Side-chain preferences of a nanobody against a VapC family toxin

The target is a bacterial VapC family toxin from a type II toxin-antitoxin system.

Target sequence: MKYLLDTHTYLWILFEPENLSKKVLRIVENSENELYMSVASSWEMIIKFKIGKLNLRHSPAKIISESLVAIDCKILEITMAHTFGLLNLPDLHKDPFDRILVCQSNHEKLPIITKDSLITQYKVNAIW

Starting nanobody (VHH): EVQLLESGGGLVQPGGSLRLSCAASGFAIDDGRMSWVRQAPGKGPEWVSAISDLYNTIDYADSVKGRFTISRDNSKNTLYLQMNSLRAEDTAVYYCAKYYVSPRRLIDYRGQGTLVTVSS

Predicted structure:
Amino acid sequence: MKYLLDTHTYLWILFEPENLSKKVLRIVENSENELYMSVASSWEMIIKFKIGKLNLRHSPAKIISESLVAIDCKILEITMAHTFGLLNLPDLHKDPFDRILVCQSNHEKLPIITKDSLITQYKVNAIW
Amino acid sequence: EVQLLESGGGLVQPGGSLRLSCAASGFAIDDGRMSWVRQAPGKGPEWVSAISDLYNTIDYADSVKGRFTISRDNSKNTLYLQMNSLRAEDTAVYYCAKYYVSPRRLIDYRGQGTLVTVSS
């Protein structure tokens, strides 16, 4: 199975895996599953790191580059089709990073692994 | 490679205090979340407290909130648990713990533990 990680889930896998549900941990530990991290999450991490809202021992660029090996994580690019999905996405909250992740999840038919109740309010296949 | 060594346990009277230490090697103590876990005789493990730099979070189990304080000294690569107002129910072996996923396996690192006995 292929799964899209939200930004918090990605960071929890790397740094705080005890925060993962038993279901999510089973998904992560099954090497037949493919885990995707969006470029949108990279963008969010860089912003939060620079403004002091995300404390990392190393730069986000180094962490992301190394996670391809450390947790066998793949990168999901943002396409025009993903951004067009925002046209019909209801305005349920204001976080642009969450909103593009929902669009990517729906367009690519990738279940999104998230604990965020704001994301689960959308019509999206959310797992926790 | 990764090693955790707990110390500072002992015998203490109810109402007393102890400070536990956990010396870490093979990783930086501020690289992710560190936890204290305890195991009383004949019982399963119980999470006690955690500290993480990721979002500047410190968490406590309800049973210890207000009595225990978790901290760390990054220059000594050491995690601490200050335990005040100790009760008989706090009697347990205390472990510091690090959880890690690499590459696709949860790895549970713990030391040998330090025994805390609260008794008259």

The site spans helices, loops and strand residues of the toxin. The nanobody's CDR1 meets target Phe15, Glu18 and Arg57, CDR2 lies against His8 and the loop bearing Asn55, and CDR3 extends from Pro17 to Ile71. Numbering is sequential along each chain and follows no antibody scheme. All structures and shifts in binding are computed predictions, and none has been checked by experiment. Each mutant is built on and compared with the current lead, the best design so far.

(1) With Gly32→Tyr in CDR1, the complex is predicted to be looser than with the starting design. The glycine only grazes target Phe15, and the mutant cannot be placed reliably. A ring may be too bulky here, though no contacts are available to confirm this.

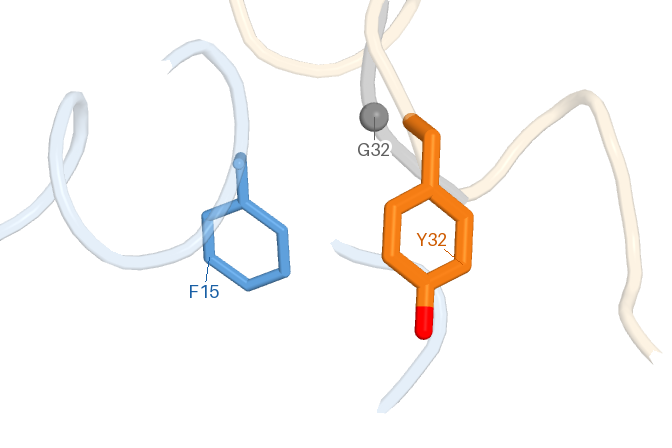
Gly32→Tyr near target Phe15, overlaid on the earlier pose, with the old side chain in gray, the new in orange and target residues in blue. Each close-up shows one of several predicted models, with close polar atoms joined by dashes; the text goes by what most predictions agree on, which may be fewer bonds.

(2) For Tyr55→Met in CDR2, the prediction is that binding deteriorates. The tyrosine hydrogen-bonds to target His8 and rests against target His8 and Leu54, whereas the mutant has no dependable pose. Flexible methionine probably cannot replace a flat ring tipped with a hydroxyl, and Tyr55 stays.

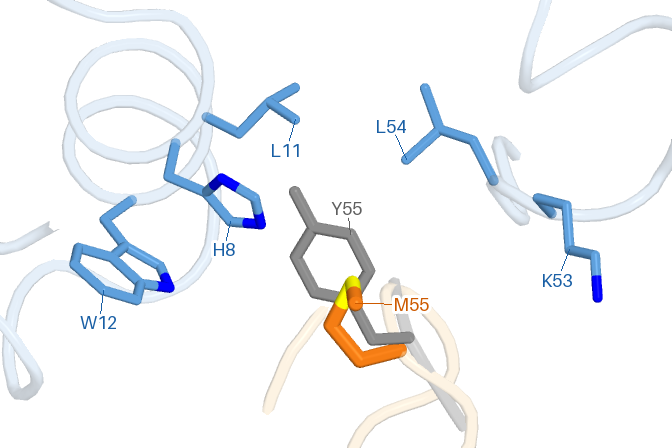
Tyr55→Met with target His8, Leu11, Trp12, Lys53 and Leu54.

(3) Arg33→Asn alters CDR1; relative to the current lead, predicted binding deteriorates sharply. The arginine pairs its backbone with that of target Phe15, lies along Glu16 and Glu18, forms a salt bridge with Glu18 and hydrogen-bonds to Asn19. The mutant's placement is uncertain, but asparagine presumably lacks the reach and charge to complement this acidic patch.

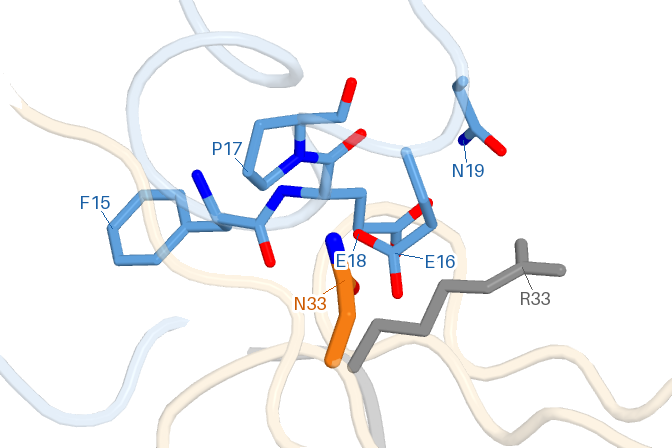
Arg33→Asn overlaid on the earlier pose, with target residues Phe15 through Asn19.

(4) Tyr100→Val in CDR3 sends computed binding far above that of the current lead. Both residues merely brush target Pro17, and elsewhere binder Asp30 gains packing against target Arg57. These contacts hardly explain so large an effect, although a smaller side chain may let CDR3 settle more favorably. Val100 is carried forward.

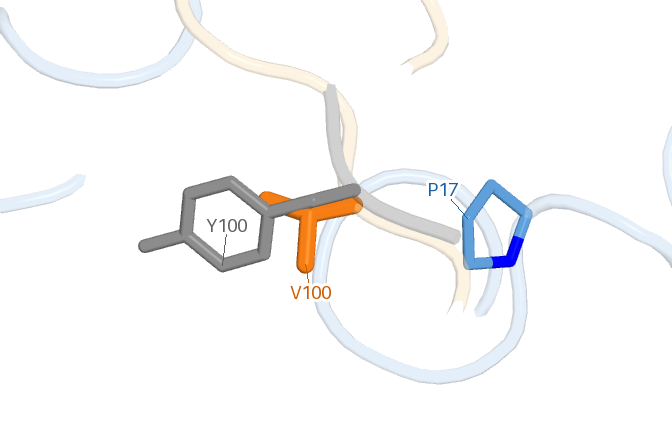
Tyr100→Val beside target Pro17.

(5) Against the toxin, Asp53→Asn in CDR2 makes for a better predicted binder. The backbone hydrogen bond to target Asn55 persists, and the new side chain also bonds to that residue's backbone. An amide can donate a hydrogen bond where a carboxylate cannot, which plausibly accounts for the gain. Asn53 joins the current lead.

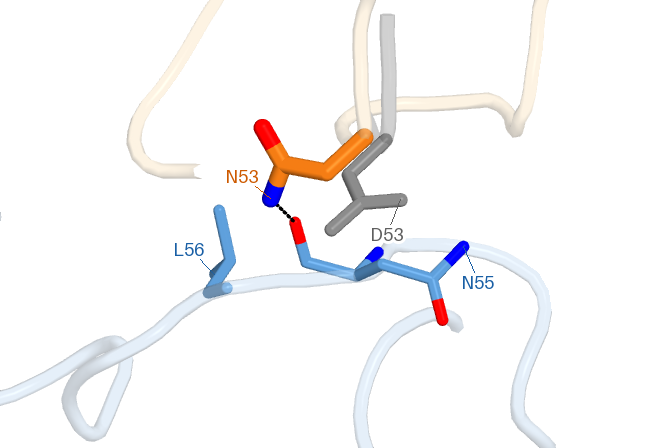
Asp53→Asn with target Asn55 and Leu56.

(6) The complex bearing Tyr99→Lys in CDR3 is expected to be about as tight as that of the current lead. Either side chain leans on target Glu18. Binder Arg33 loses its salt bridge to Glu18, while binder Arg104 exchanges its packing and salt bridge with target Asp72 for packing against Ile71. Why these losses are tolerated is unclear, and Tyr99 is retained.

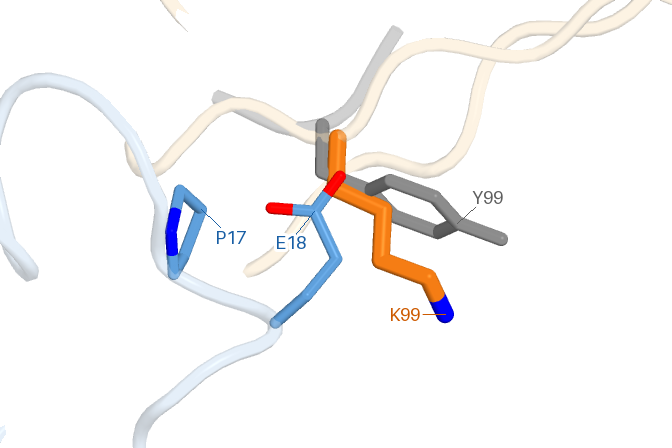
Tyr99→Lys with target Pro17 and Glu18.

(7) Pro103→Leu alters CDR3; relative to the current lead, modelled binding persists essentially unchanged. The proline sits against target Ile71, whereas leucine only skims Ala70. Binder Arg104 moves its packing from target Asp72 to Ile71, perhaps compensating. The change is not kept.

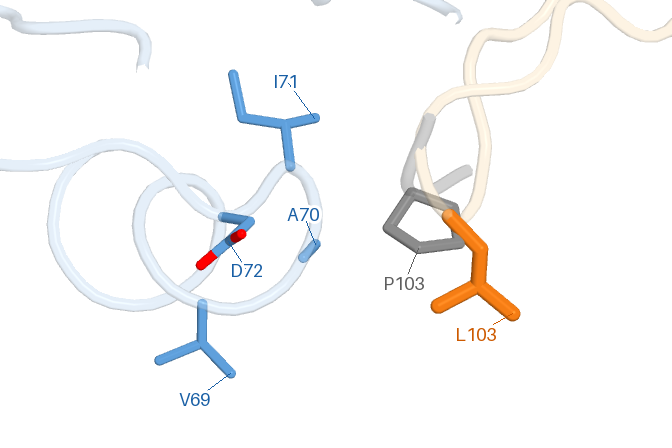
Pro103→Leu with target Val69, Ala70, Ile71 and Asp72.

(8) With Ser35→Asn in CDR1, predicted binding is up on the current lead. Serine scarcely reaches target Glu18, but the longer asparagine hydrogen-bonds to it. Binder Arg104 again shifts from target Asp72 to Ile71; since that shift brings no benefit in the preceding mutant, the new bond is the likelier cause. Asn35 is adopted alongside Val100 and Asn53.

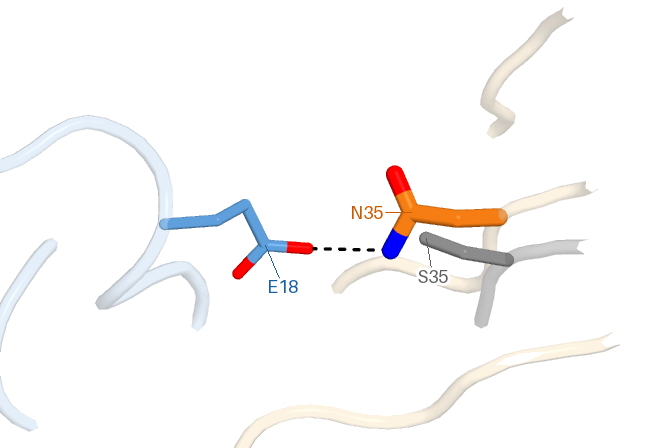
Ser35→Asn beside target Glu18.

(9) Asn56→Gly in CDR2 makes for a binder of much the same predicted strength. Removing the side chain gives up a hydrogen bond to target Asn55 and leaves only a glancing contact. That bond apparently contributes little, perhaps because water can satisfy the same groups. The current lead keeps Asn56.

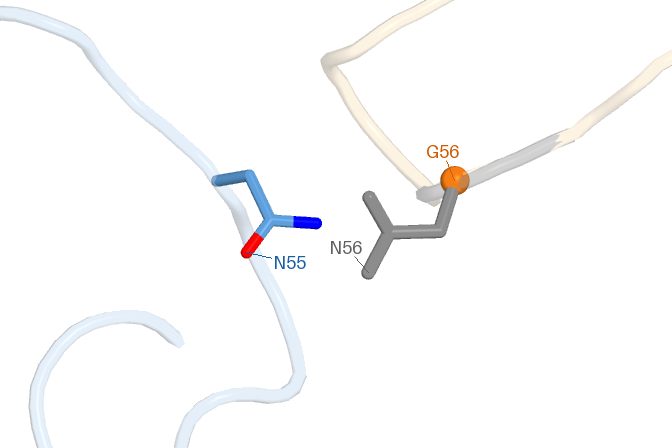
Asn56→Gly beside target Asn55.

(10) With Arg104→Tyr in CDR3, the modelled complex is looser than that of the current lead. Arginine hydrogen-bonds to the backbone of target Val28, Asn30 and Asn33 and lies against Leu35 and Ile71. Tyrosine instead contacts target Glu29, Asn30, Ser31 and Asp72, hydrogen-bonding to the last, while binder Pro103 gains contact with target Ala70. These seem poor substitutes for a guanidinium group, which can engage several backbone carbonyls at once.

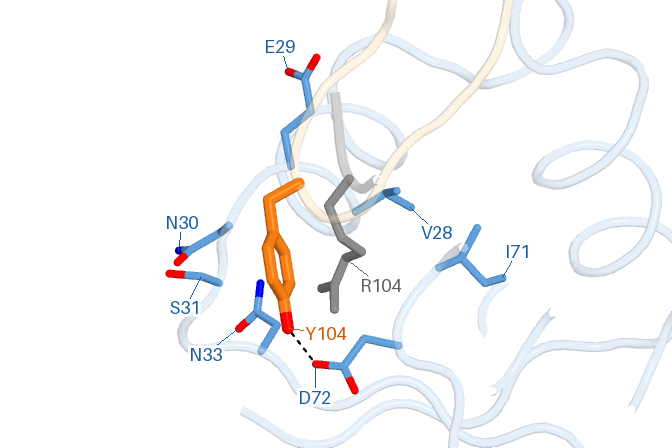
Arg104→Tyr with target Val28 through Ser31, Asn33, Ile71 and Asp72.

(11) For Asp31→Glu in CDR1, the expectation is that binding holds steady. The charge is conserved, and the longer side chain rests on target Phe15 in place of Arg57. The exchange appears roughly even, and Asp31 remains.

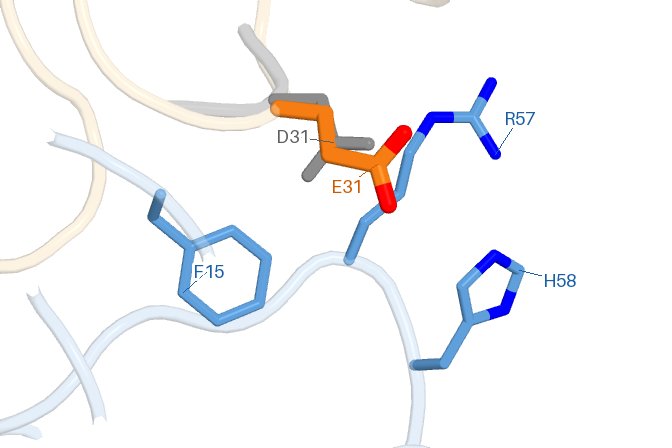
Asp31→Glu with target Phe15, Arg57 and His58.

(12) Tyr99→Arg alters CDR3; relative to the current lead, computed binding deteriorates. Arginine preserves the packing against target Pro17 and Glu18 and adds a hydrogen bond from its backbone to Glu18. However, binder Arg33 loses its salt bridge to Glu18, and binder Leu106 loses its packing against Pro17. Lysine at position 99 breaks the same bridge without evident cost, so the disturbance of Leu106 may be the more telling difference.

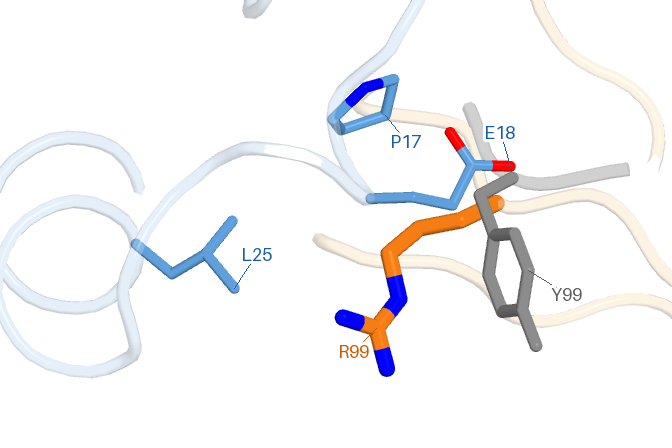
Tyr99→Arg with target Pro17, Glu18 and Leu25.

(13) Leu54→Tyr in the binder's CDR2 takes predicted binding below that of the current lead. The leucine nestles among target Leu11, Phe15, Glu16 and Leu54, whereas tyrosine lies against Phe15, Asn55 and Leu56, keeping the backbone pairing with Asn55. Binder Asn53 loses its bond to the target Asn55 backbone, and binder Asp30 and Arg104 lose packing against target Arg57 and Ile71, respectively. The larger side chain may unsettle the wider interface.

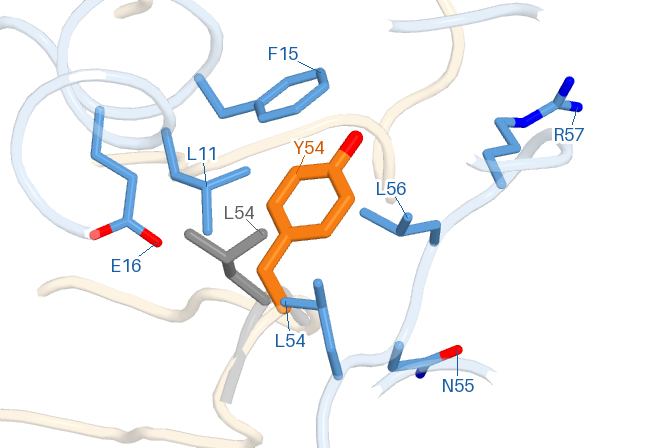
Binder Leu54→Tyr with target Leu11, Phe15, Glu16 and Leu54 through Arg57.

(14) At the same position, Leu54→Phe makes for a worse predicted binder. The ring retains contact with target Phe15, Glu16 and Leu54 but trades Leu11 for Leu56. Backbone pairing with target Asn55 survives, while that between binder Arg33 and target Phe15 is lost. Both aromatic residues thus cost a hydrogen bond elsewhere, suggesting that bulk matters more than the tyrosine hydroxyl.

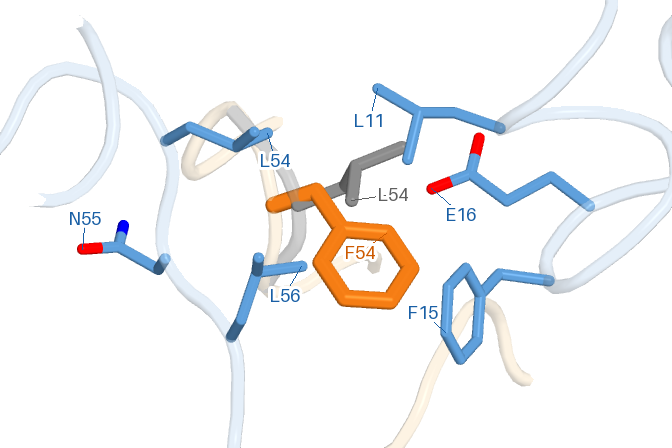
Binder Leu54→Phe with target Leu11, Phe15, Glu16 and Leu54 through Leu56.

(15) The complex with binder Leu54→Ile is predicted to differ little from that of the current lead. Isoleucine keeps the packing against target Phe15 and Glu16 and the backbone bond to Asn55, but relinquishes target Leu11 and Leu54. Being the same size as leucine, it probably fits without disturbing its neighbors. Leucine is retained.

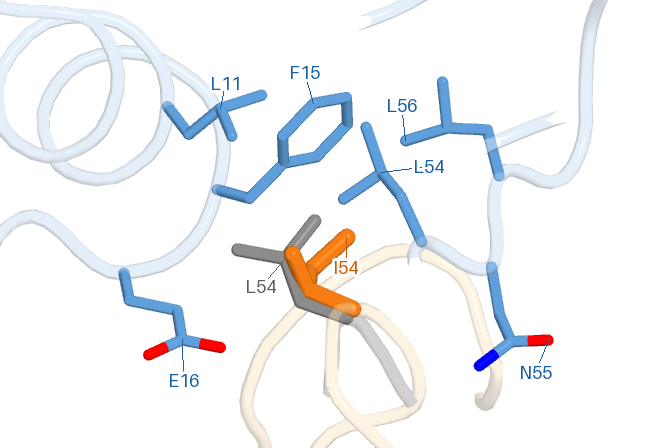
Binder Leu54→Ile with target Leu11, Phe15, Glu16 and Leu54 through Leu56.

(16) For Val100→Tyr, which restores the starting residue in CDR3, the prediction is that binding deteriorates. Again, neither side chain does more than graze target Pro17, so direct contacts offer no explanation. The preference for valine persists with Asn35 and Asn53 present, and may reflect the shape of the loop itself.

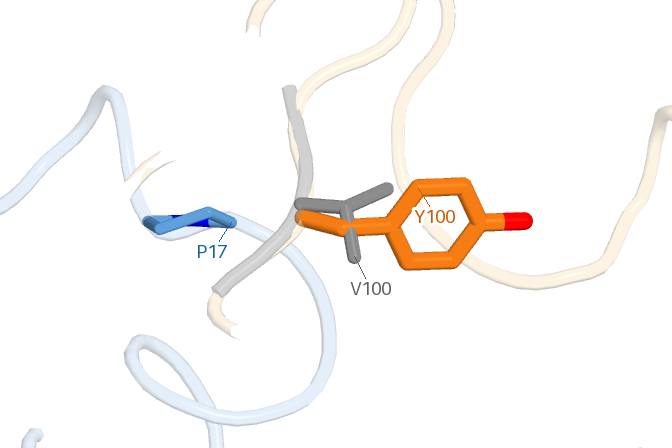
Val100→Tyr beside target Pro17.

The best design of the series combines Ser35→Asn, Asp53→Asn and Tyr100→Val. It is predicted to bind far better than the starting nanobody, and its interface is modelled with confidence.

Final sequence: EVQLLESGGGLVQPGGSLRLSCAASGFAIDDGRMNWVRQAPGKGPEWVSAISNLYNTIDYADSVKGRFTISRDNSKNTLYLQMNSLRAEDTAVYYCAKYVVSPRRLIDYRGQGTLVTVSS

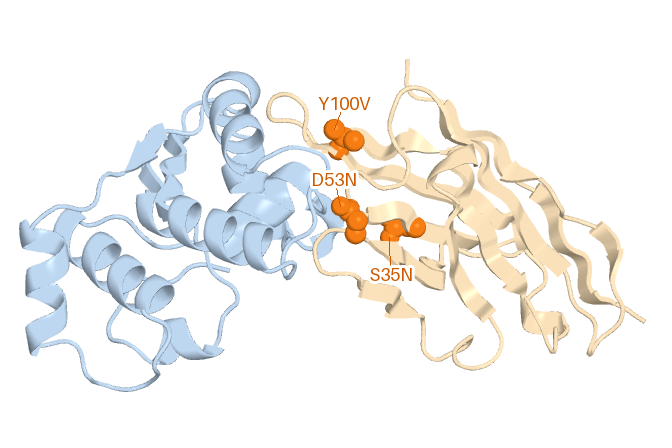
The final complex, with the target in pale blue, the binder in pale orange and the side chains that differ from the start as orange spheres.

Against this toxin, the predictions favor hydrogen-bond donors for its acidic patch and exposed backbone, arranged around closely fitting nonpolar contacts. Target Glu18 is best served by the long, positive Arg33 and the amide of Asn35 in CDR1. In CDR2, the preference is for an amide at position 53 to engage the target Asn55 backbone, leucine or isoleucine at 54 against target Phe15, and tyrosine at 55 against target His8. In CDR3, it is for arginine at 104 to bond to the backbone around target Asn30, and for compact valine at 100, despite its marginal contact. Binder Tyr99, Val101 and Leu106 cover target Pro17, although the last two are not varied here.

The predictions disfavor tyrosine at binder positions 32, 100 and 104, aromatic rings at 54, asparagine at 33, methionine at 55 and arginine at 99. Positions 31, 56 and 103 appear more permissive, at least toward the changes examined.